The target is a phosphonoacetate hydrolase from Oceanospirillaceae, or possibly one domain of it.

Target sequence: MSKGHAKHQERHHGLSQFGKDLIRRCGSKCELCEAHGVKLTVYEVPPIESDPNYDQCLMLCETCTGQLDKPRTIEPSYWHFLASTMWSDLAPVKIISIALLQHLSVKEDWAAGLLEQVYIDQEEQVWLDQIDLF

Starting binder, a 94-residue minibinder: SVEEELREAKELRDALSEAYKKAMWKITKAFRDRVDELHDKGVITKEEREDYFMAFLEFQYAPHREYRAVIDPIVERVRRLERELERLRGRRGR

This is the structural model for those sequences.
């Protein structure tokens, strides 16, 4: 308890230090669906390491995190905006979008079609290969 | 040199890819924003929004084909130069 508790507290403090910068970056909108006026939380795109990494963090609404945390609840039509976010120059947005498209492409022809258009460099492919969300 | 040619080819590939990515980001965001606005205002139904979005996805294939026609020869040139550099470095290591 004591050792694991202290480590969680150090990690939590690291994430909270990102908070002001993340709010400024997202403009108080969900960085995936762009909803505004909703509760936003920090979402970490895997892999989750002992030290948090700002470049893996997203500010997301509960609708997005709810479906990401429970993949069986994913409503495909909600995610049509991935056709836009897959082009984002914000790396964690682009990467999570492509991971979602890969998951959706099993049953959704539109997602499979979008994946034909992506260009992923070597560094991005290494990151994408480490994502185990679905 | 092979090294300088490789650097120049990569810079060209990256510049063209970045320009295309930025154009697609702006276009897809603008389309999404407009369609979502029309749906939120009740001008179009949920089903009509989905139909417009699917038509837009089909429209993307044409500019993507034109982009690939330009970028693919550059990517292939990069791959050839990388293999040549690796071959030259392997000879020096022997």
């Amino acid at each position: 308890m004591s050792k694991g508790h202290a480590k969680h507290q150090e990690r939590h403090h690291g994430l909270s230090q990102f908070g002001k910068d993340l709010i400024r970056r997202c403009g108080s909108k969900c960085e995936l669906c762009e909803a505004h006026g909703v509760k936003l939380t920090v979402y970490e795109v895997p892999p989750i390491e002992s030290d948090p990494n700002y470049d893996q963090c997203l500010m997301l609404c509960e609708t997005c995190t709810g479906q990401l945390d429970k993949p069986r609840t994913i409503e495909p039509s909600y995610w049509h905006f991935l056709a836009s976010t897959m082009w984002s120059d914000l790396a964690p947005v682009k990467i999570i979008s492509i991971a979602l498209l890969q998951h959706l492409s099993v049953k959704e022809d539109w997602a499979a079609g979008l994946l034909e258009q992506v260009y992923i460099d070597q560094e991005e492919q290494v990151w994408l290969d480490q994502i185990d969300l679905f | 040199s092979v090294e300088e040619e490789l650097r120049e080819a990569k810079e060209l590939r990256d510049a063209l890819s970045e320009a295309y990515k930025k154009a697609m980001w702006k276009i897809t965001k603008a389309f999404r924003d407009r369609v979502d606005e029309l749906h939120d205002k009740g001008v179009i139904t949920k089903e009509e929004r989905e139909d417009y979005f699917m038509a837009f996805l089909e429209f993307q294939y044409a500019p993507h084909r034109e982009y690939r026609a330009v970028i693919d020869p550059i990517v292939e040139r990069v791959r050839r130069l990388e293999r040549e550099l690796e071959r030259l470095r392997g000879r020096r290591g022997r």

The site is mostly helical, taking in the target's Ser77 to Trp87 and Trp110 to Gln117, with loops contributing Glu34, Ser88, Asp89, Val118 and Tyr119. The binder faces it with two helices. All structures and outcomes here are model predictions, plausible but untested. Every mutation is in the binder, and each variant is compared with the reference, the best design up to that point.

Problem: How do L57K and Y61G, both in helix 2, affect the starting design?

Solution: The variant ranks lower, and the model cannot place it reliably. Leu57 lies against the target's Trp110 and Leu114, and Tyr61 covers target Gly113. Putting a charge on that greasy patch could hurt, as could removing the ring.

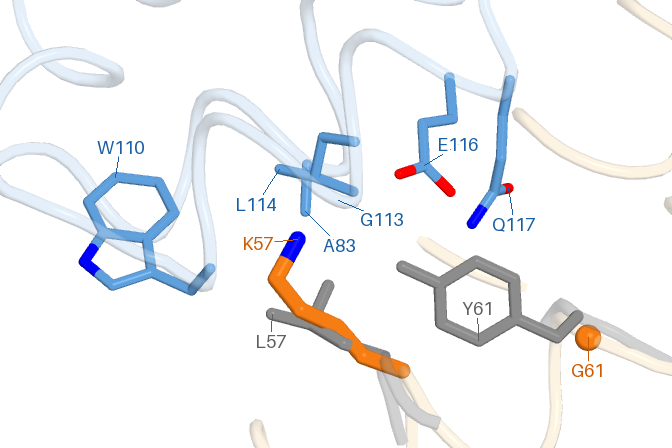
L57K and Y61G laid onto the earlier pose near target Trp110, Gly113 and Leu114, with old side chains gray, new ones orange and target residues blue. Throughout, dashed lines are the polar contacts of just the one model drawn; the description keeps to bonds found in a majority of the models.

Problem: What happens with T28H and K29L in helix 1?

Solution: This is a poorer predicted binder, with an uncertain pose. Thr28 nestles against the target's Ser84 and Trp87, where histidine may be too bulky. Lys29 forms a salt bridge with target Glu34, which leucine cannot do.

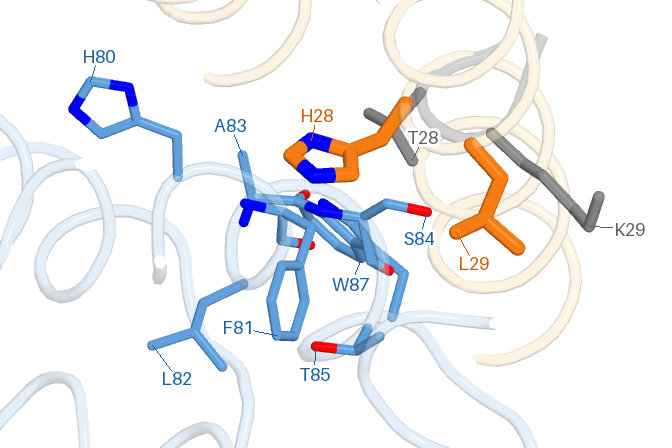
T28H and K29L laid onto the earlier pose near target Ser84 and Trp87.

Problem: What about a leucine in each helix, M24L and Q60L?

Solution: The variant is inferior by the score and finds no dependable placement. Flexible Met24 rests on the target's Trp87, and a branched side chain may fit less well. Leucine also cannot reproduce Gln60's hydrogen bond to target Gln117.

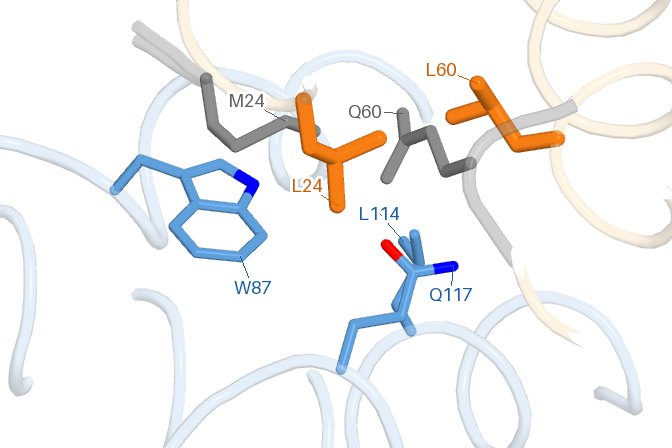
M24L and Q60L with target Trp87, Leu114 and Gln117.

Problem: What does E50Y do in helix 2?

Solution: The ranking is essentially unchanged, so the reference stays. Glu50 only grazes the target's His80, while tyrosine settles against it. The added contact brings no evident benefit.

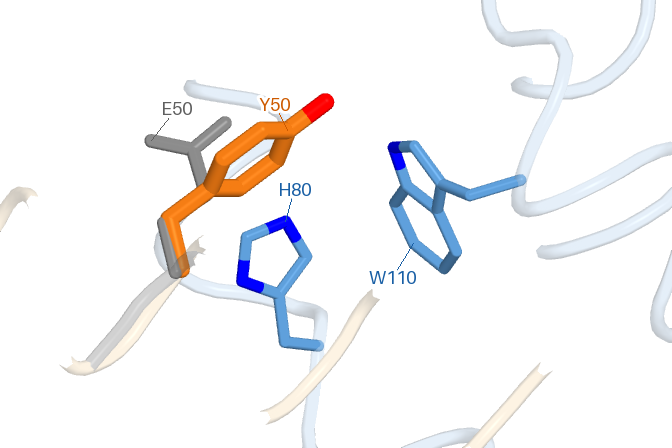
E50Y with target His80 and Trp110.

Problem: How does Y20F fare together with Q60I?

Solution: The modelled interaction gets weaker, and the pose becomes doubtful. Phenylalanine keeps the ring that Tyr20 sets against the target's Trp87 but drops the hydroxyl. Isoleucine cannot hydrogen-bond to target Gln117 as Gln60 does. Either change could be responsible.

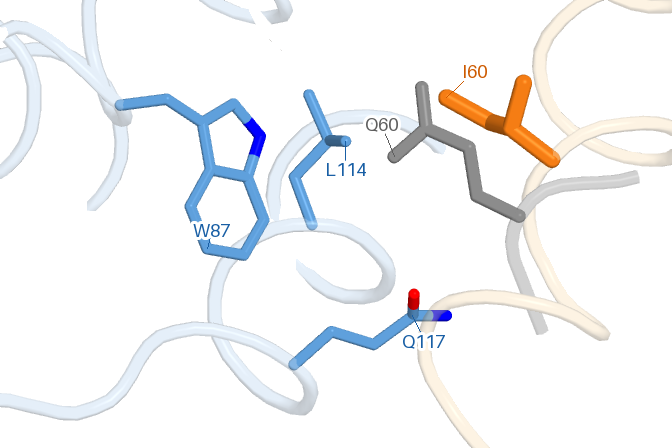
Q60I with target Trp87, Leu114 and Gln117.

Problem: What follows from M24F and F53Y?

Solution: The design ranks lower and has no trustworthy pose. Met24 meets the target's Trp87, and Phe53 meets target His80. Both mutations add bulk at existing contacts, which may leave too little room.

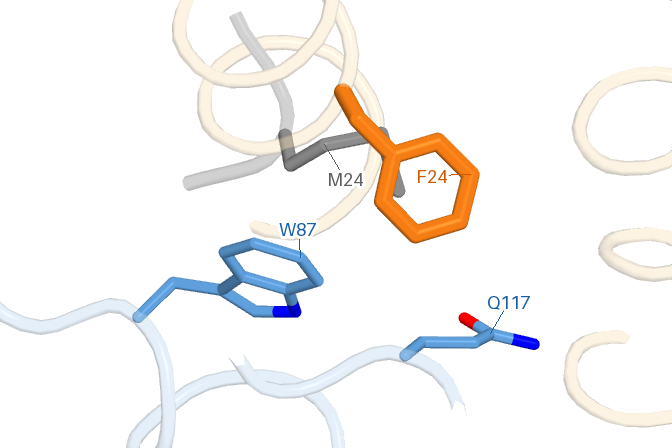
M24F with target Trp87 and Gln117.

Problem: What is the effect of K21M alone, in helix 1?

Solution: It is expected to be a weaker binder, and its placement is unresolved. Lys21 lies along the target's Trp87. Methionine could seemingly do the same, so the contacts leave this result unexplained.

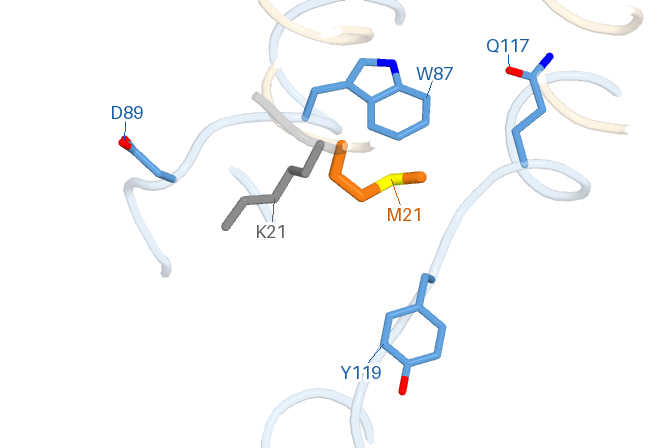
K21M laid onto the earlier pose near target Trp87 and Asp89.

Problem: How does R49K, in helix 2, compare?

Solution: It ranks higher and becomes the reference. Arg49 brushes the target's Ser77, whereas lysine makes no lasting contact. Elsewhere, binder Arg32 gains a salt bridge with target Glu34, so the benefit may be indirect.

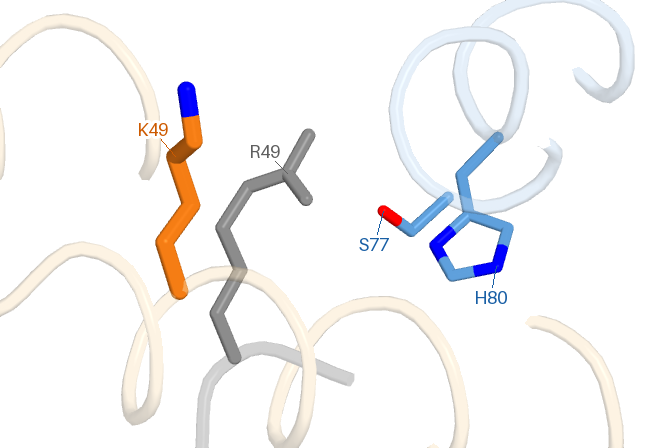
R49K with target Ser77 and His80.

Problem: With Lys49 in place, what do K22E and H64K do?

Solution: The variant is far inferior by the score, and the model cannot settle on a pose. Lys22 has no stable target contact, while His64 leans on the target's Gln117. A long, charged side chain may suit that spot poorly, though the charge reversal at binder position 22 could also matter.

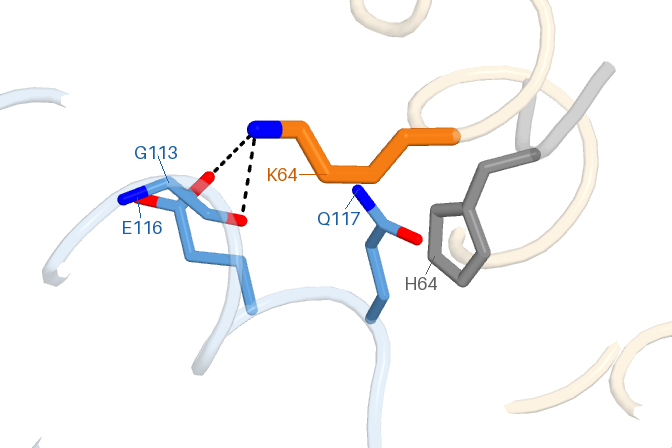
H64K with target Gly113, Glu116 and Gln117.

Problem: What happens when helix 1 takes W25R?

Solution: The result is a poorer predicted binder, with no reliable placement. Trp25 spreads across the target's Ser84, Trp87 and Ser88. In this reference, arginine apparently does not make up for that broad ring.

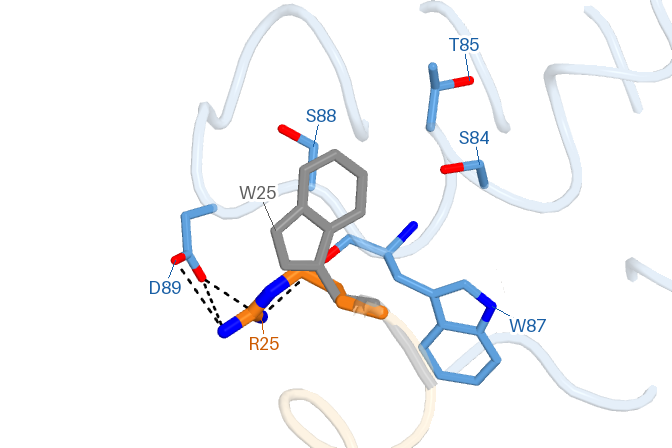
W25R with target Ser84, Trp87, Ser88 and Asp89.

Problem: How do Q60N and H64A change things in helix 2?

Solution: The modelled interaction gets weaker. Gln60 now skims the target's Ala83, Leu114 and Gln117, and the shorter asparagine reaches only Gln117. Ala64 keeps histidine's contact with that residue.

The cost may lie elsewhere. Binder Trp25 leaves target Ser88, and binder Arg32 loses its packing against target Glu34 and its hydrogen bond to the backbone of target Leu32. Binder Val75 gains contact with target Tyr119, but binder Glu18 approaches the like-charged target Asp89.

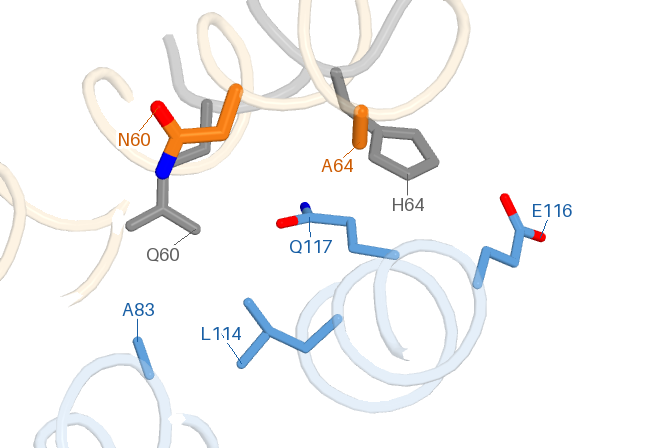
Q60N and H64A with target Ala83, Leu114 and Gln117.

Problem: What comes of R32Q with M54L?

Solution: The variant ranks much lower, and its pose is uncertain. Arg32 hydrogen-bonds to the backbone of the target's Leu32 and Cys33, pairs with Glu34, and lies against Phe81 and Ser84. Glutamine is shorter and uncharged, yet still polar. Leucine may also lack Met54's reach across target His80 and Trp110.

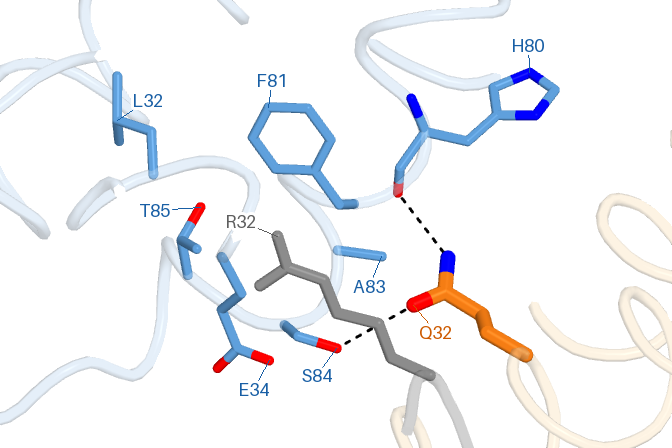
R32Q with target Leu32, Glu34, Phe81 and Ser84.

Problem: What if M24L is paired with Q60W?

Solution: This is expected to be a much weaker binder, and no convincing pose emerges. Met24's contact with the target's Trp87 is altered again. Tryptophan may crowd target Ala83, Leu114 and Gln117, which Gln60 touches only lightly.

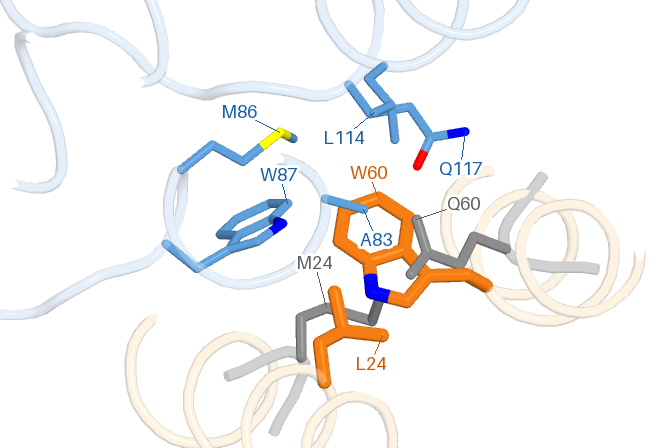
Q60W and M24L with target Ala83, Trp87, Leu114 and Gln117.

Problem: How do two small hydroxyl side chains, T28S and H64T, perform?

Solution: The variant is inferior by the score. Ser28 hydrogen-bonds to the target's Ser84, Thr64 to target Gln117, and binder Arg68 to the backbone of target Glu116. However, Ser28 lacks threonine's contact with target Trp87, and binder Arg32 loses its salt bridge with target Glu34. These losses may outweigh the new hydrogen bonds.

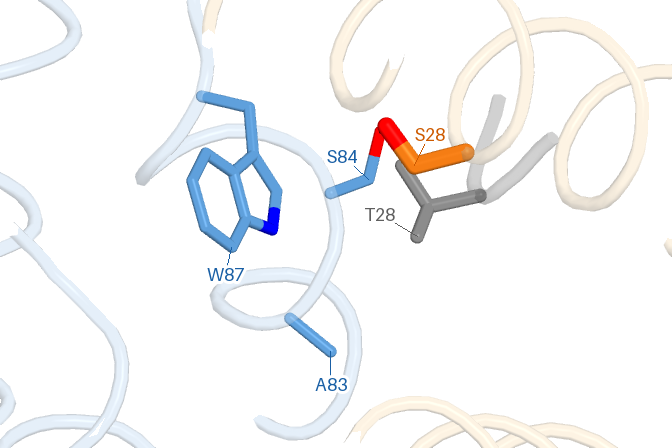
T28S with target Ala83, Ser84 and Trp87.

Problem: What do S17V and R32L do in helix 1?

Solution: They give a better predicted binder, which becomes the reference. Neither serine nor valine at position 17 holds a target contact here. Binder Leu32 gives up arginine's polar network and keeps only the target's Phe81, a natural partner for a nonpolar side chain.

The pose also shifts. Binder Lys21 pairs with target Asp89, although binder Glu18 comes near that same charge, and binder Thr28 reaches target Ala83. Binder Trp25 leaves target Ser88, and binder Met54 leaves target His80. The gain may reflect this new seating, and neither mutation can take sole credit.

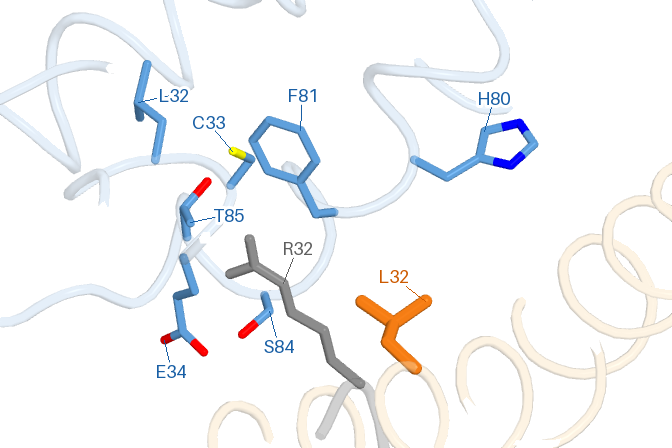
R32L with target Cys33, Glu34 and Phe81.

Problem: On this reference, how does W25R fare alongside D33R?

Solution: The ranking holds about level, and neither mutation is kept. Trp25 now contacts only the target's Trp87. Arg25 retains that contact, hydrogen-bonds to Trp87's backbone and forms a salt bridge with target Asp89, while its own backbone bonds to target Ser84. Arg33 removes Asp33's like-charge encounter with target Glu34 but finds no partner. The contacts do not explain why these changes yield no gain.

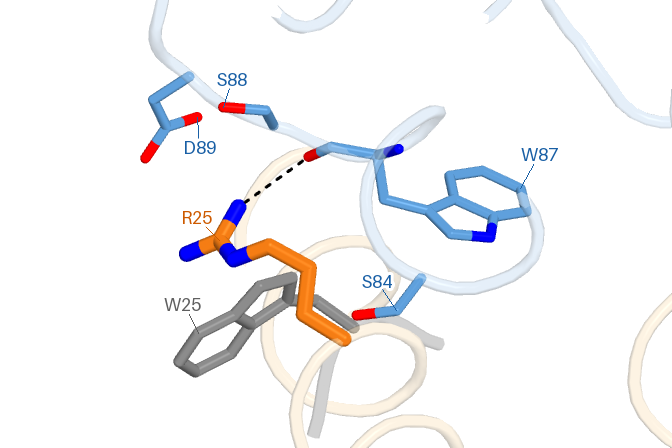
W25R with target Ser84, Trp87 and Asp89.

Problem: And W25R alongside K21A?

Solution: The modelled interaction gets stronger, and both mutations enter the reference. Ala21 still touches the target's Trp87 but surrenders lysine's salt bridge with Asp89. Arg25 takes over that pairing and makes the same contacts as in the previous variant, while binder Lys29 gains packing against target Glu34. Removing Lys21 may spare Arg25 a neighbouring positive charge, which would help explain why W25R's outcome depends on its surroundings.

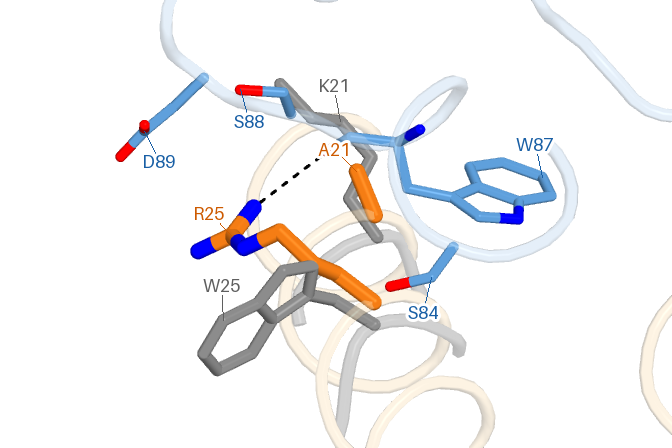
W25R and K21A with target Ser84, Trp87 and Asp89.

Problem: What is the result of Y61F and H64G in helix 2?

Solution: The variant is superior by the score and replaces the reference. Tyr61 only skirts the target's Gly113, Glu116 and Gln117, whereas phenylalanine sits on Gly113, whose lack of a side chain leaves room for a ring. Gly64 gives up histidine's packing and hydrogen bond at target Gln117, retaining only a faint touch.

Binder Arg68 now lies against Gln117 and hydrogen-bonds to the backbone of target Val118, and binder Arg13 reaches target Tyr119. Glycine usually destabilizes helices, but here the pair may allow a closer approach.

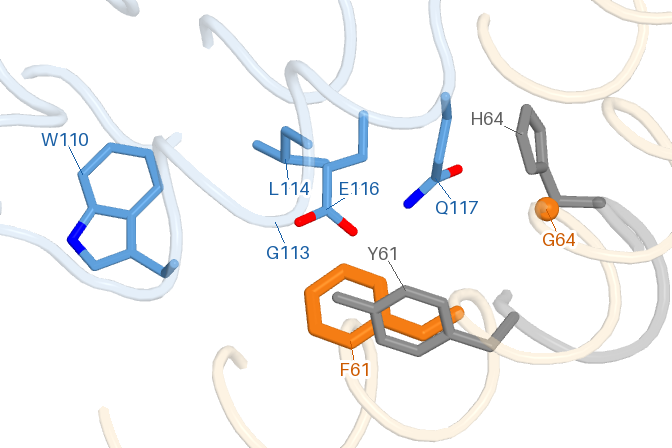
Y61F and H64G with target Gly113, Glu116 and Gln117.

Problem: What do L32N and R68W do, one in each helix?

Solution: They make a far poorer predicted binder. Binder Leu32's packing against the target's Phe81 gives way to asparagine's glancing contacts with His80, Phe81 and Ala83. Trp68 touches target Gln117 and Tyr119, and trades arginine's hydrogen bond to the Val118 backbone for one to the Gln117 backbone. The lost nonpolar contact is a plausible cause, though the tryptophan may contribute.

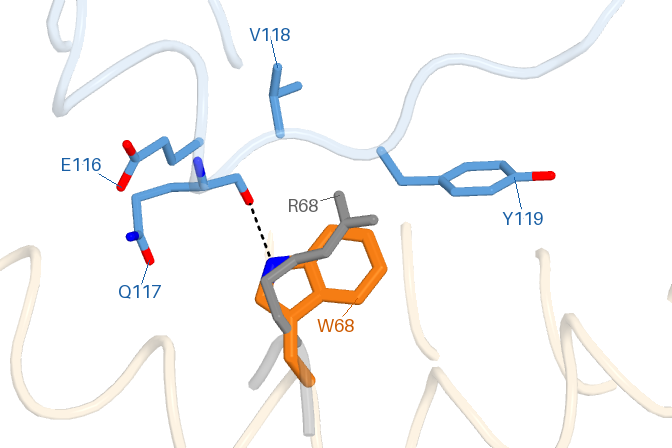
R68W with target Gln117, Val118 and Tyr119.

The best design overall carries S17V, K21A, W25R, R32L, R49K, Y61F and H64G. It ranks far higher than the start, and its interface is predicted with confidence.

Final sequence: SVEEELREAKELRDALVEAYAKAMRKITKAFLDRVDELHDKGVITKEEKEDYFMAFLEFQFAPGREYRAVIDPIVERVRRLERELERLRGRRGR

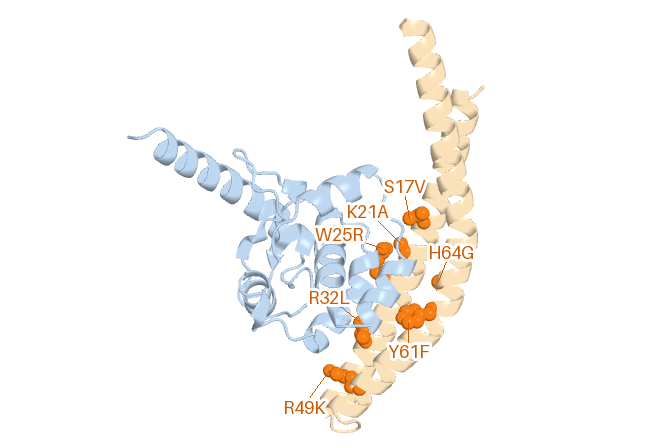
The final complex, with the target pale blue, the binder pale orange and side chains that differ from the start as orange spheres.

The predictions favor a binder that surrounds the target's Trp87, here with Tyr20, Ala21, Met24 and Arg25. That arginine also hydrogen-bonds to Trp87's backbone and helps only in the variant that brings Ala21; its salt bridge with target Asp89 is absent from the final model. Further along helix 1, they favor compact Thr28 against target Ala83 and Ser84, positive Lys29 opposite target Glu34, and nonpolar Leu32 on target Phe81.

On helix 2, they favor hydrophobic Phe53, Met54 and Leu57 over the patch formed by the target's His80, Trp110 and Leu114. The preferred arrangement also has Phe61 on target Gly113, minimal bulk at binder position 64, and Arg68 reaching the backbone of target Val118. Binder Arg13, Val17 and Val75 gather around target Tyr119.

The predictions discourage replacing binder Met24 or Gln60, putting lysine at binder position 57 or 64, and using a neutral amide at binder position 32, although all these changes come in pairs, so their individual costs are uncertain. Extra hydrogen bonds alone do not ensure a higher ranking, and a mutation is best judged together with its neighbours.